# Designing a minibinder against MraZ

The target is the transcriptional regulator MraZ from Chloroflexota.

Target sequence: MPAVAQSGEKWGTTRIRRHQRTTGRAHRDLRDSSDGLAATAASPSRPPSGVAQQMFTGEYRHTVDDKGRLAVPSKFRAQLDGGIVVSRWIDGCLAIHTGSGWAALADEVAALPITDASARLFERTIFAGAAETELDRQGRVLLPAYLREGIGLETDAVVVGARDHAEIWAPATWADYRRAMDDPQTFAQAISGLGI

Starting binder: MNYDEYIVEHEFPNQGIPITIDFLGRDPRRPGIQVDAVLRKPDGTRVETTFYADDDVSDEELIRSVIRRVIYYARDQGELSDEELRRLLR

Computed backbone of the complex, before any changes:
């Protein structure tokens, strides 16, 4: 039994408990366990209410392990439970897409004119390197080396919520972007064309 | 101790600021154990960070060091005031 921190009178109470999967029997082969999971798979429609657990918000300082795994912020994980895609993204970061977000992006790209060179460049840039994967049991995503190298990601990472997806940034690149974003004149000019 | 089997939950008396620590594992090429630490406040504030903690110490000292580190991190992020920090560390 792990030691309990009894010096916690000043610090409070520390409890140490075992990691527990849902139930001991829920861990069988999921290929043929649709009986109980069919009701779960038929979950109610997801409301786009803007509740924090339904949007990706916040900025997090996380680390990448030597296998290239990154723990996704815990509040993002429910939205990434079914399957995710990691790709190159705009402004020199990686994006973590939900399955539905990825499908919607694919539909938008498919509607672009095939004769537009910029559309083809965008399509190849995003889709050729995309990695379809899942979070592991500790909420980590494996980032292939080519995606990490493409944005200069090493041990330290900044994970950012961007409403309908999450982004992974190298810290130096994020610092540069943040500096421009924090300049009130630069920010005002950037949004002046959006009619806000 | 086999850290990958355990979660640590810490509560401060009458503060409503629980801290959860999950142990992610060790790497062959770097010292320490990677942890995922979450601090929550009654107003719904959530602060989360992962880092490598020195595990060449007792379990109690490891847990204490992680708790201290996430508290200071939360203060540096502007999510804890200096007064709150002093109350948690007293």
């Amino acid at each position: 039994m792990p030691a309990v921190a009894q010096s916690g009178e000043k610090w409070g109470t520390t409890r140490i408990r075992r990691h527990q999967r849902t139930t001991g029997r829920a861990h069988r082969d999921l290929r043929d366990s649709s009986d109980g999971l069919a009701a779960t798979a038929a979950s109610p429609s997801r409301p786009p209410s803007g509740v924090a657990q339904q949007m990706f918000t916040g900025e997090y300082r996380h680390t990448v392990d030597d296998k290239g795994r990154l723990a996704v912020p815990s509040k993002f994980r429910a939205q990434l439970d079914g399957g995710i895609v990691v790709s190159r993204w705009i402004d020199g970061c990686l994006a973590i897409h939900t399955g539905s977000g990825w499908a919607a992006l694919a539909d938008e790209v498919a509607a672009l004119p095939i004769t537009d060179a910029s559309a083809r460049l965008f399509e190849r840039t995003i889709f050729a390197g995309a990695a379809e994967t899942e979070l592991d049991r500790q909420g980590r995503v494996l980032l292939p080396a080519y995606l990490r190298e493409g944005i200069g990601l090493e041990t330290d990472a900044v994970v950012v919520g961007a409403r309908d997806h999450a982004e992974i940034w190298a810290p130096a690149t994020w610092a540069d972007y943040r500096r421009a974003m924090d300049d009130p004149q630069t920010f005002a000019q950037a949004i002046s064309g959006l009619g806000i | 101790m086999n850290y990958d089997e355990y979660i640590v939950e810490h509560e401060f008396p009458n503060q409503g600021i629980p801290i959860t620590i999950d142990f992610l594992g060790r790497d062959p090429r770097r010292p320490g154990i990677q942890v995922d630490a979450v601090l929550r406040k009654p107003d719904g504030t959530r602060v989360e960070t992962t880092f490598y903690a020195d595990d060449d110490v007792s379990d109690e000292e490891l847990i204490r060091s992680v708790i201290r580190r996430v508290i200071y991190y939360a203060r540096d992020q502007g999510e804890l005031s200096d007064e709150e920090l002093r109350r948690l560390l007293r």

All structures and binding effects here are computed, not measured, and may be mistaken.

## The binder's first strand

Each trial mutates the template, the best design so far. Trial 1 applies I7L+E9S+D27N to the starting binder. Ile7 pairs its backbone with target Arg17 and touches His19, Glu9 forms a salt bridge with that arginine, and Asp27 lies against target Asp65 and Asp66. The variant's predicted affinity probably sinks far below the template's. No reliable complex emerges. Serine cannot keep the salt bridge, which may contribute.

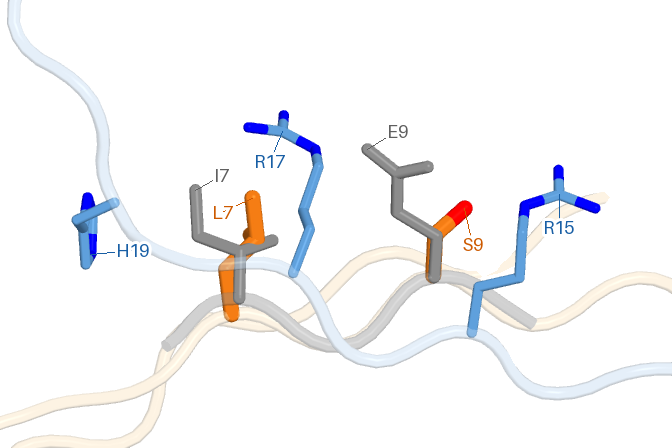
I7L and E9S overlaid on the template's pose near target Arg15, Arg17 and His19, with old side chains gray, new ones orange and target residues blue. In every panel, a dashed line is a polar contact in that particular model; some don't hold up in repeat predictions, and the text doesn't count them.

Trial 2 is M1I+Y6W+D27N. Met1 has no lasting contact, Tyr6 rests against target Ile16, Arg17 and Arg18, and Asp27 faces the target's aspartates. The predicted effect on binding, judged against the template, is a large reduction. The binder's placement is uncertain. Tryptophan may be too bulky, although D27N, shared with trial 1, could also be responsible.

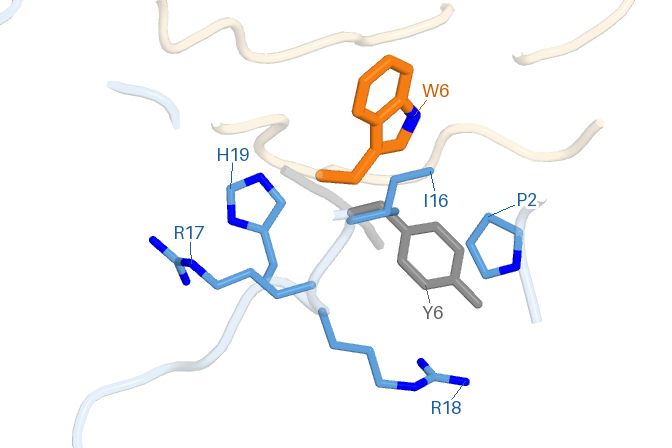
Y6W overlaid on the template's pose near target Ile16, Arg17 and Arg18.

## The third and fourth strands

Trial 3 is Q34E+R46E+T49A. Gln34 hydrogen-bonds to the side chain and backbone of target Thr63, Arg46 to target Ser74, and Thr49 to the backbone of target Arg61. The expected effect on affinity is beneficial, and this variant becomes the template.

Glu34 keeps the side-chain bond but sits near the like charge of target Asp65, while Glu46 and Ala49 only graze the target. Binder Pro28 and Arg29 now meet target Asp66, and Arg29 bonds to the backbone of target Val64. Glutamate at 46 may suit the nearby target Lys75 better than arginine does, but no mutation is tested alone.

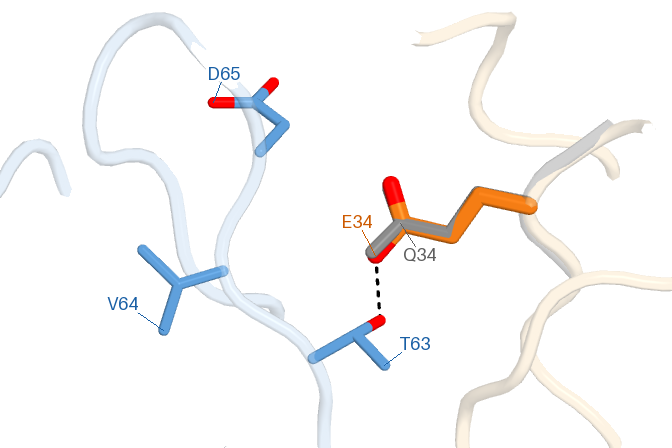
Q34E beside target Thr63, Val64 and Asp65.

Trial 4 is P13S+E48H+Y52S. Pro13 touches target Gly12, and Tyr52 target Thr63. Glu48 nestles among target Tyr60, His62 and Pro73, hydrogen-bonding to Ser74 and pairing with Arg77. In this variant, the modelled interaction is greatly weakened. No dependable arrangement is found, plausibly because histidine lacks the negative charge that complements Arg77.

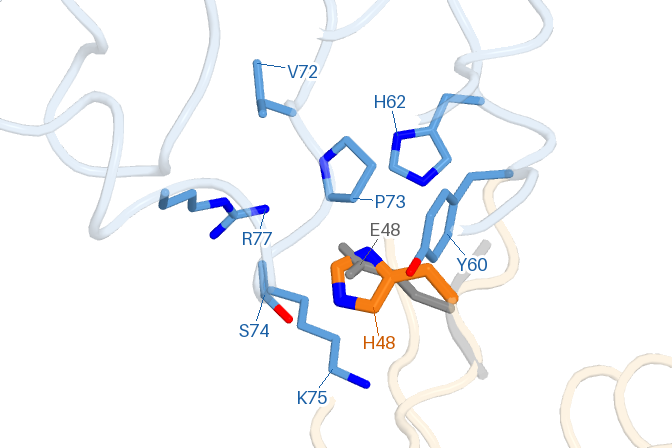
E48H overlaid on the template's pose near target Tyr60, His62, Ser74 and Arg77.

## The loop at target Asp66 and the helix at target Trp11

Trial 5 is D27V+R30F+E34Q. Asp27 now bonds to the backbone of target Asp66, Arg30 brushes target Thr155 and Asp156, and Glu34 bonds to target Thr63. Judged against the template, these mutations are predicted to confer much diminished binding. The new contacts are unresolved, but hydrophobic side chains seem a poor match for this polar, acidic surface.

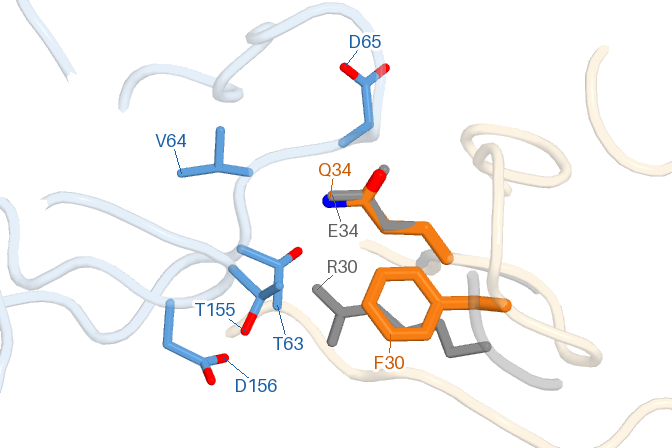
E34Q and R30F overlaid on the template's pose near target Thr63, Asp65, Thr155 and Asp156.

Trial 6 is I7H+R64Y+R90M. Ile7 lies against target His19. Arg64, in the first helix, leans on target Trp11, which the binder's terminal Arg90 scarcely reaches. Computed affinity probably falls well below the template's. The complex cannot be placed with confidence. Aromatic rings may fit poorly where isoleucine and the flexible arginine sit.

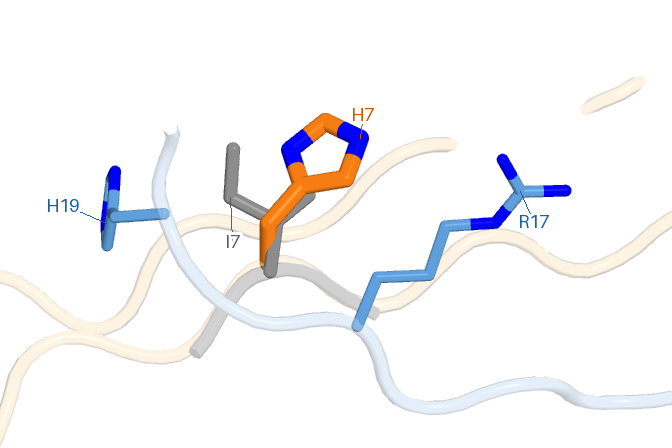
I7H overlaid on the template's pose near target Arg17 and His19.

## Along the target's Tyr60 to Asp66 segment

Trial 7 is E48L+Y52L+R90D. Glu48 engages target Ser74 and Arg77, Tyr52 covers target Thr63, and Arg90 skims target Lys10 and Trp11. The modelled effect on binding is a steep reduction from the template. No clear binding mode remains. Leucine, like histidine, cannot form the salt bridge, suggesting that position 48 needs its charge.

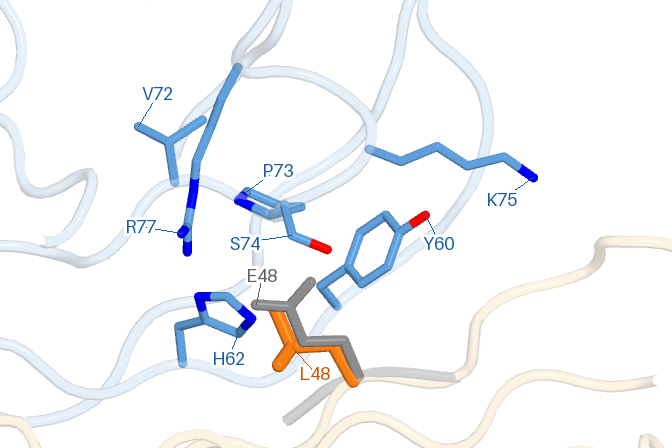
E48L overlaid on the template's pose near target Tyr60, Pro73, Ser74 and Arg77.

Trial 8 is D22E+T50S+V70M. Asp22 hydrogen-bonds to target His19 and Gln138, and Val70 has no stable target contact. Thr50 pairs its backbone with target Arg61, touches His62 and bonds to Thr63. The expected effect on affinity is strongly detrimental. The geometry is uncertain, but aspartate's shorter reach or threonine's methyl group may matter, or methionine may disturb the binder's fold.

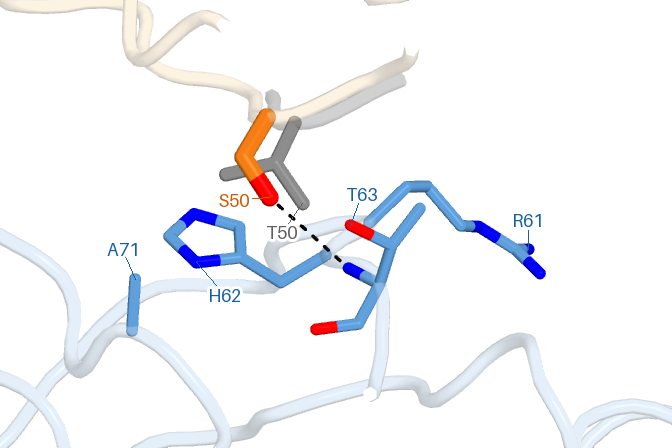
T50S beside target Arg61, His62, Thr63 and Ala71.

Trial 9 is A49D+F51I+L88V. The original contacts are all faint: Ala49 with target Arg61 and His62, Phe51 with target Thr63, and Leu88 with target Lys10. In this variant, the predicted interaction is severely weakened. No trustworthy complex results, and such marginal contacts do not explain the loss.

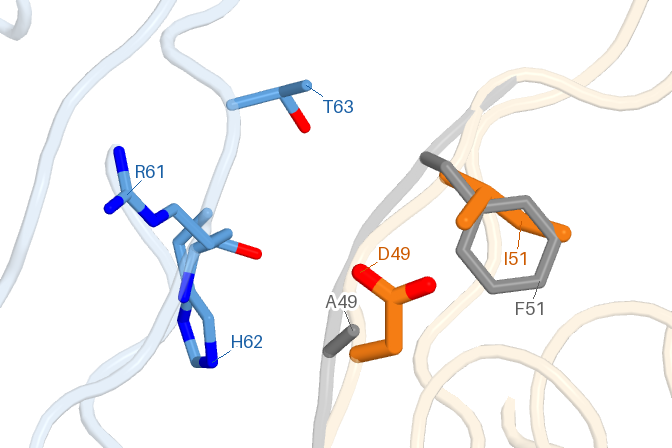
A49D and F51I overlaid on the template's pose near target Arg61, His62 and Thr63.

Trial 10 is P28S+E34Q+A49T, which returns positions 34 and 49 to their starting residues. Pro28 rests on target Asp66, Glu34 bonds to target Thr63 near Asp65, and Ala49 grazes target Arg61 and His62. Judged against the template, the combination confers improved predicted binding. It becomes the new template, with R46E retained.

Ser28 hydrogen-bonds to target Asp66 through both backbone and side chain. Gln34 sheds the like charge and regains its bond to the backbone of target Thr63, as Thr49 does with target Arg61. Together, these polar contacts probably account for the gain. E34Q also appears in trial 5, so the loss there more likely stems from D27V or R30F.

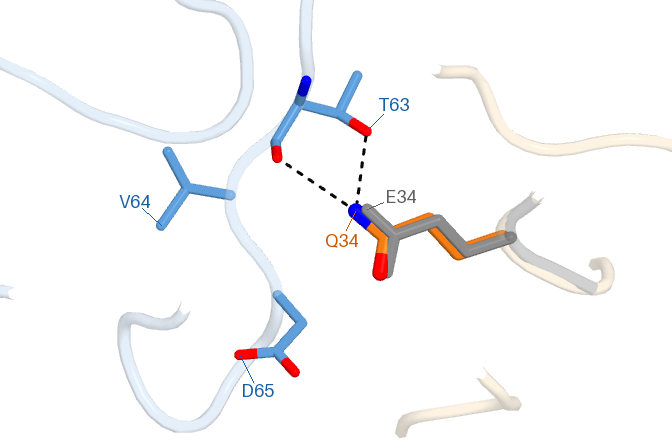
E34Q beside target Thr63, Val64 and Asp65.

## The paired strands and neighboring loops

Trial 11 is I7L+D27N+T50A. Ile7 contacts target Arg17 and His19, Asp27 bonds to the backbone of target Asp66, and Thr50 bonds to target Thr63. The variant's modelled affinity probably drops far below the template's. Its contacts cannot be assigned. Alanine lacks threonine's hydroxyl and leucine branches differently from isoleucine, so either strand's fit could suffer.

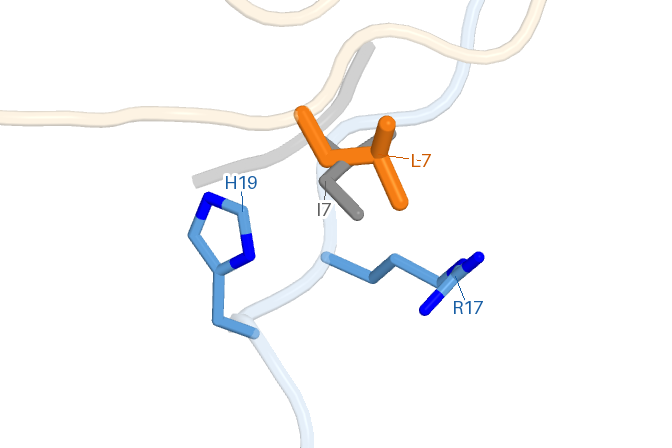
I7L overlaid on the template's pose near target Arg17 and His19.

Trial 12 is E5R+I7Y+E9D. Glu5 forms a salt bridge with target Arg18, Ile7 lies along target Arg17 and His19, and Glu9 pairs with target Arg15 and Arg17. The computed effect on binding, relative to the template, is a large reduction.

The binder shifts, although all three positions keep their backbone pairing. Arg5 loses the salt bridge and, like Tyr7, touches target His19, while Asp9 bridges only to target Arg17. Binder Asp4, His10 and Asp22 lose hydrogen bonds, and binder Glu60 approaches the like-charged target Glu9. Reversing one acid's charge and shortening another probably spoils the match to this arginine-rich strand.

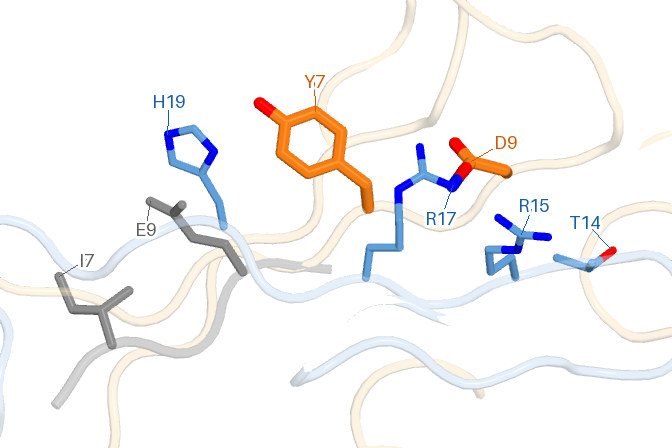
I7Y and E9D near target Arg15, Arg17 and His19, with the template overlaid on the new pose.

Trial 13 is D27R+R40Y+T50Y. Asp27 contacts target Asp66, Arg40 just reaches target Ser74, and Thr50 sits against target Arg61, His62 and Thr63. The expected effect on affinity is highly detrimental. No convincing complex forms. Tyrosine may crowd a site that suits threonine, and placing a positive charge beside target Asp66 does not rescue the combination.

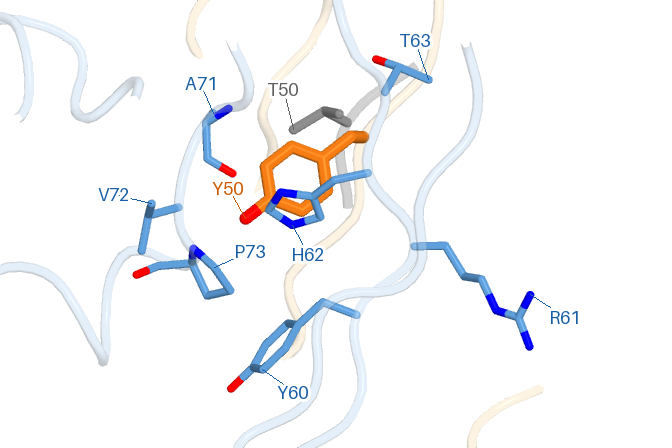
T50Y overlaid on the template's pose near target Arg61, His62, Thr63 and Pro73.

Trial 14 is R30K+V38T+E48K. Arg30 now touches target Thr155 and forms a salt bridge with Asp156, Val38 brushes target Ser74, and Glu48 pairs with target Arg77. In this variant, the computed interaction is much weaker. The binding mode is unresolved, but Arg77 would likely repel lysine, consistent with the other losses involving position 48.

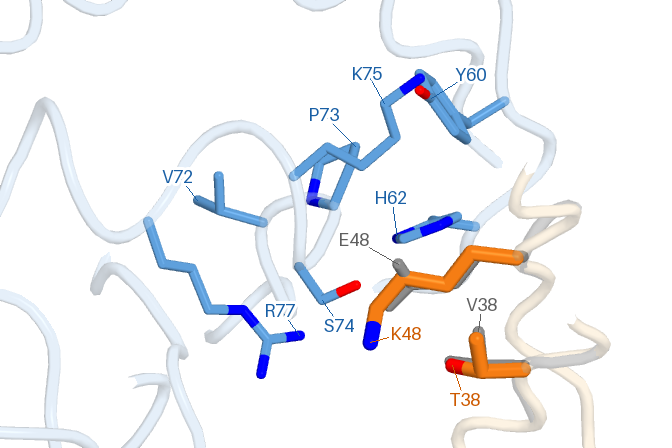
E48K and V38T overlaid on the template's pose near target Ser74, Lys75 and Arg77.

Trial 15 is D4R+D27N+T50A. The backbone of Asp4 bonds to target Arg137, while Asp27 and Thr50 bond to target Asp66 and Thr63, respectively. Judged against the template, the set is predicted to confer sharply diminished binding. Again the placement is unreliable. D27N+T50A, shared with trial 11, is a plausible cause, though Arg4 might also repel target Arg137.

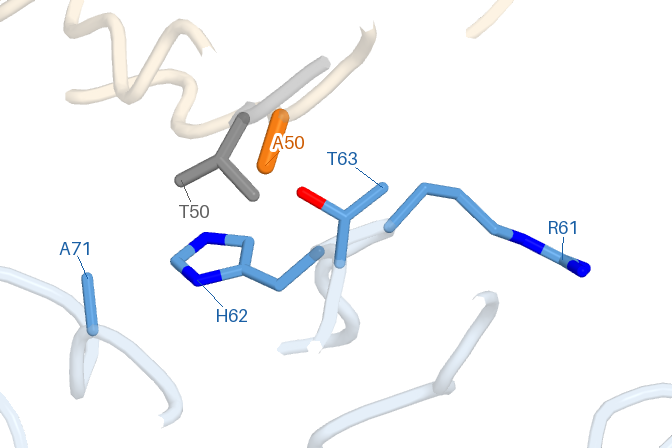
T50A overlaid on the template's pose near target Arg61, His62, Thr63 and Ala71.

## The whole interface

The best design is the trial 10 variant. It differs from the start by P28S+R46E and is predicted to bind far better, though neither mutation's share is isolated.

Final binder: MNYDEYIVEHEFPNQGIPITIDFLGRDSRRPGIQVDAVLRKPDGTEVETTFYADDDVSDEELIRSVIRRVIYYARDQGELSDEELRRLLR

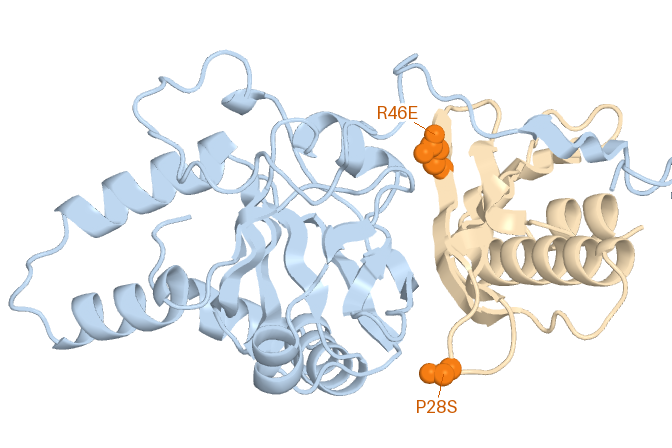
The final complex, with the target pale blue, the binder pale orange and side chains that differ from the start as orange spheres.

The predictions favor a binder that pairs backbones with two target strands. Along the arginine-rich strand, they favor glutamates at binder positions 5 and 9, with Tyr6 and Ile7 for packing, while binder His10, Phe12 and the first helix surround target Trp11. Along target Arg61 to Thr63, they favor neutral hydrogen-bonding side chains: Gln34, Thr49 and Thr50. Binder Asp36, Glu46 and Glu48 supply acids for the patch around target Lys75 and Arg77, and binder Asp27, Ser28, Arg29 and Arg30 form a polar loop facing target Asp66 and Asp156.

The predictions disfavor removing the charge of Glu48, reshaping Ile7 or Thr50, and replacing Asp27 despite its acidic neighbor on the target. Because every trial combines mutations, these preferences for individual positions remain inferences.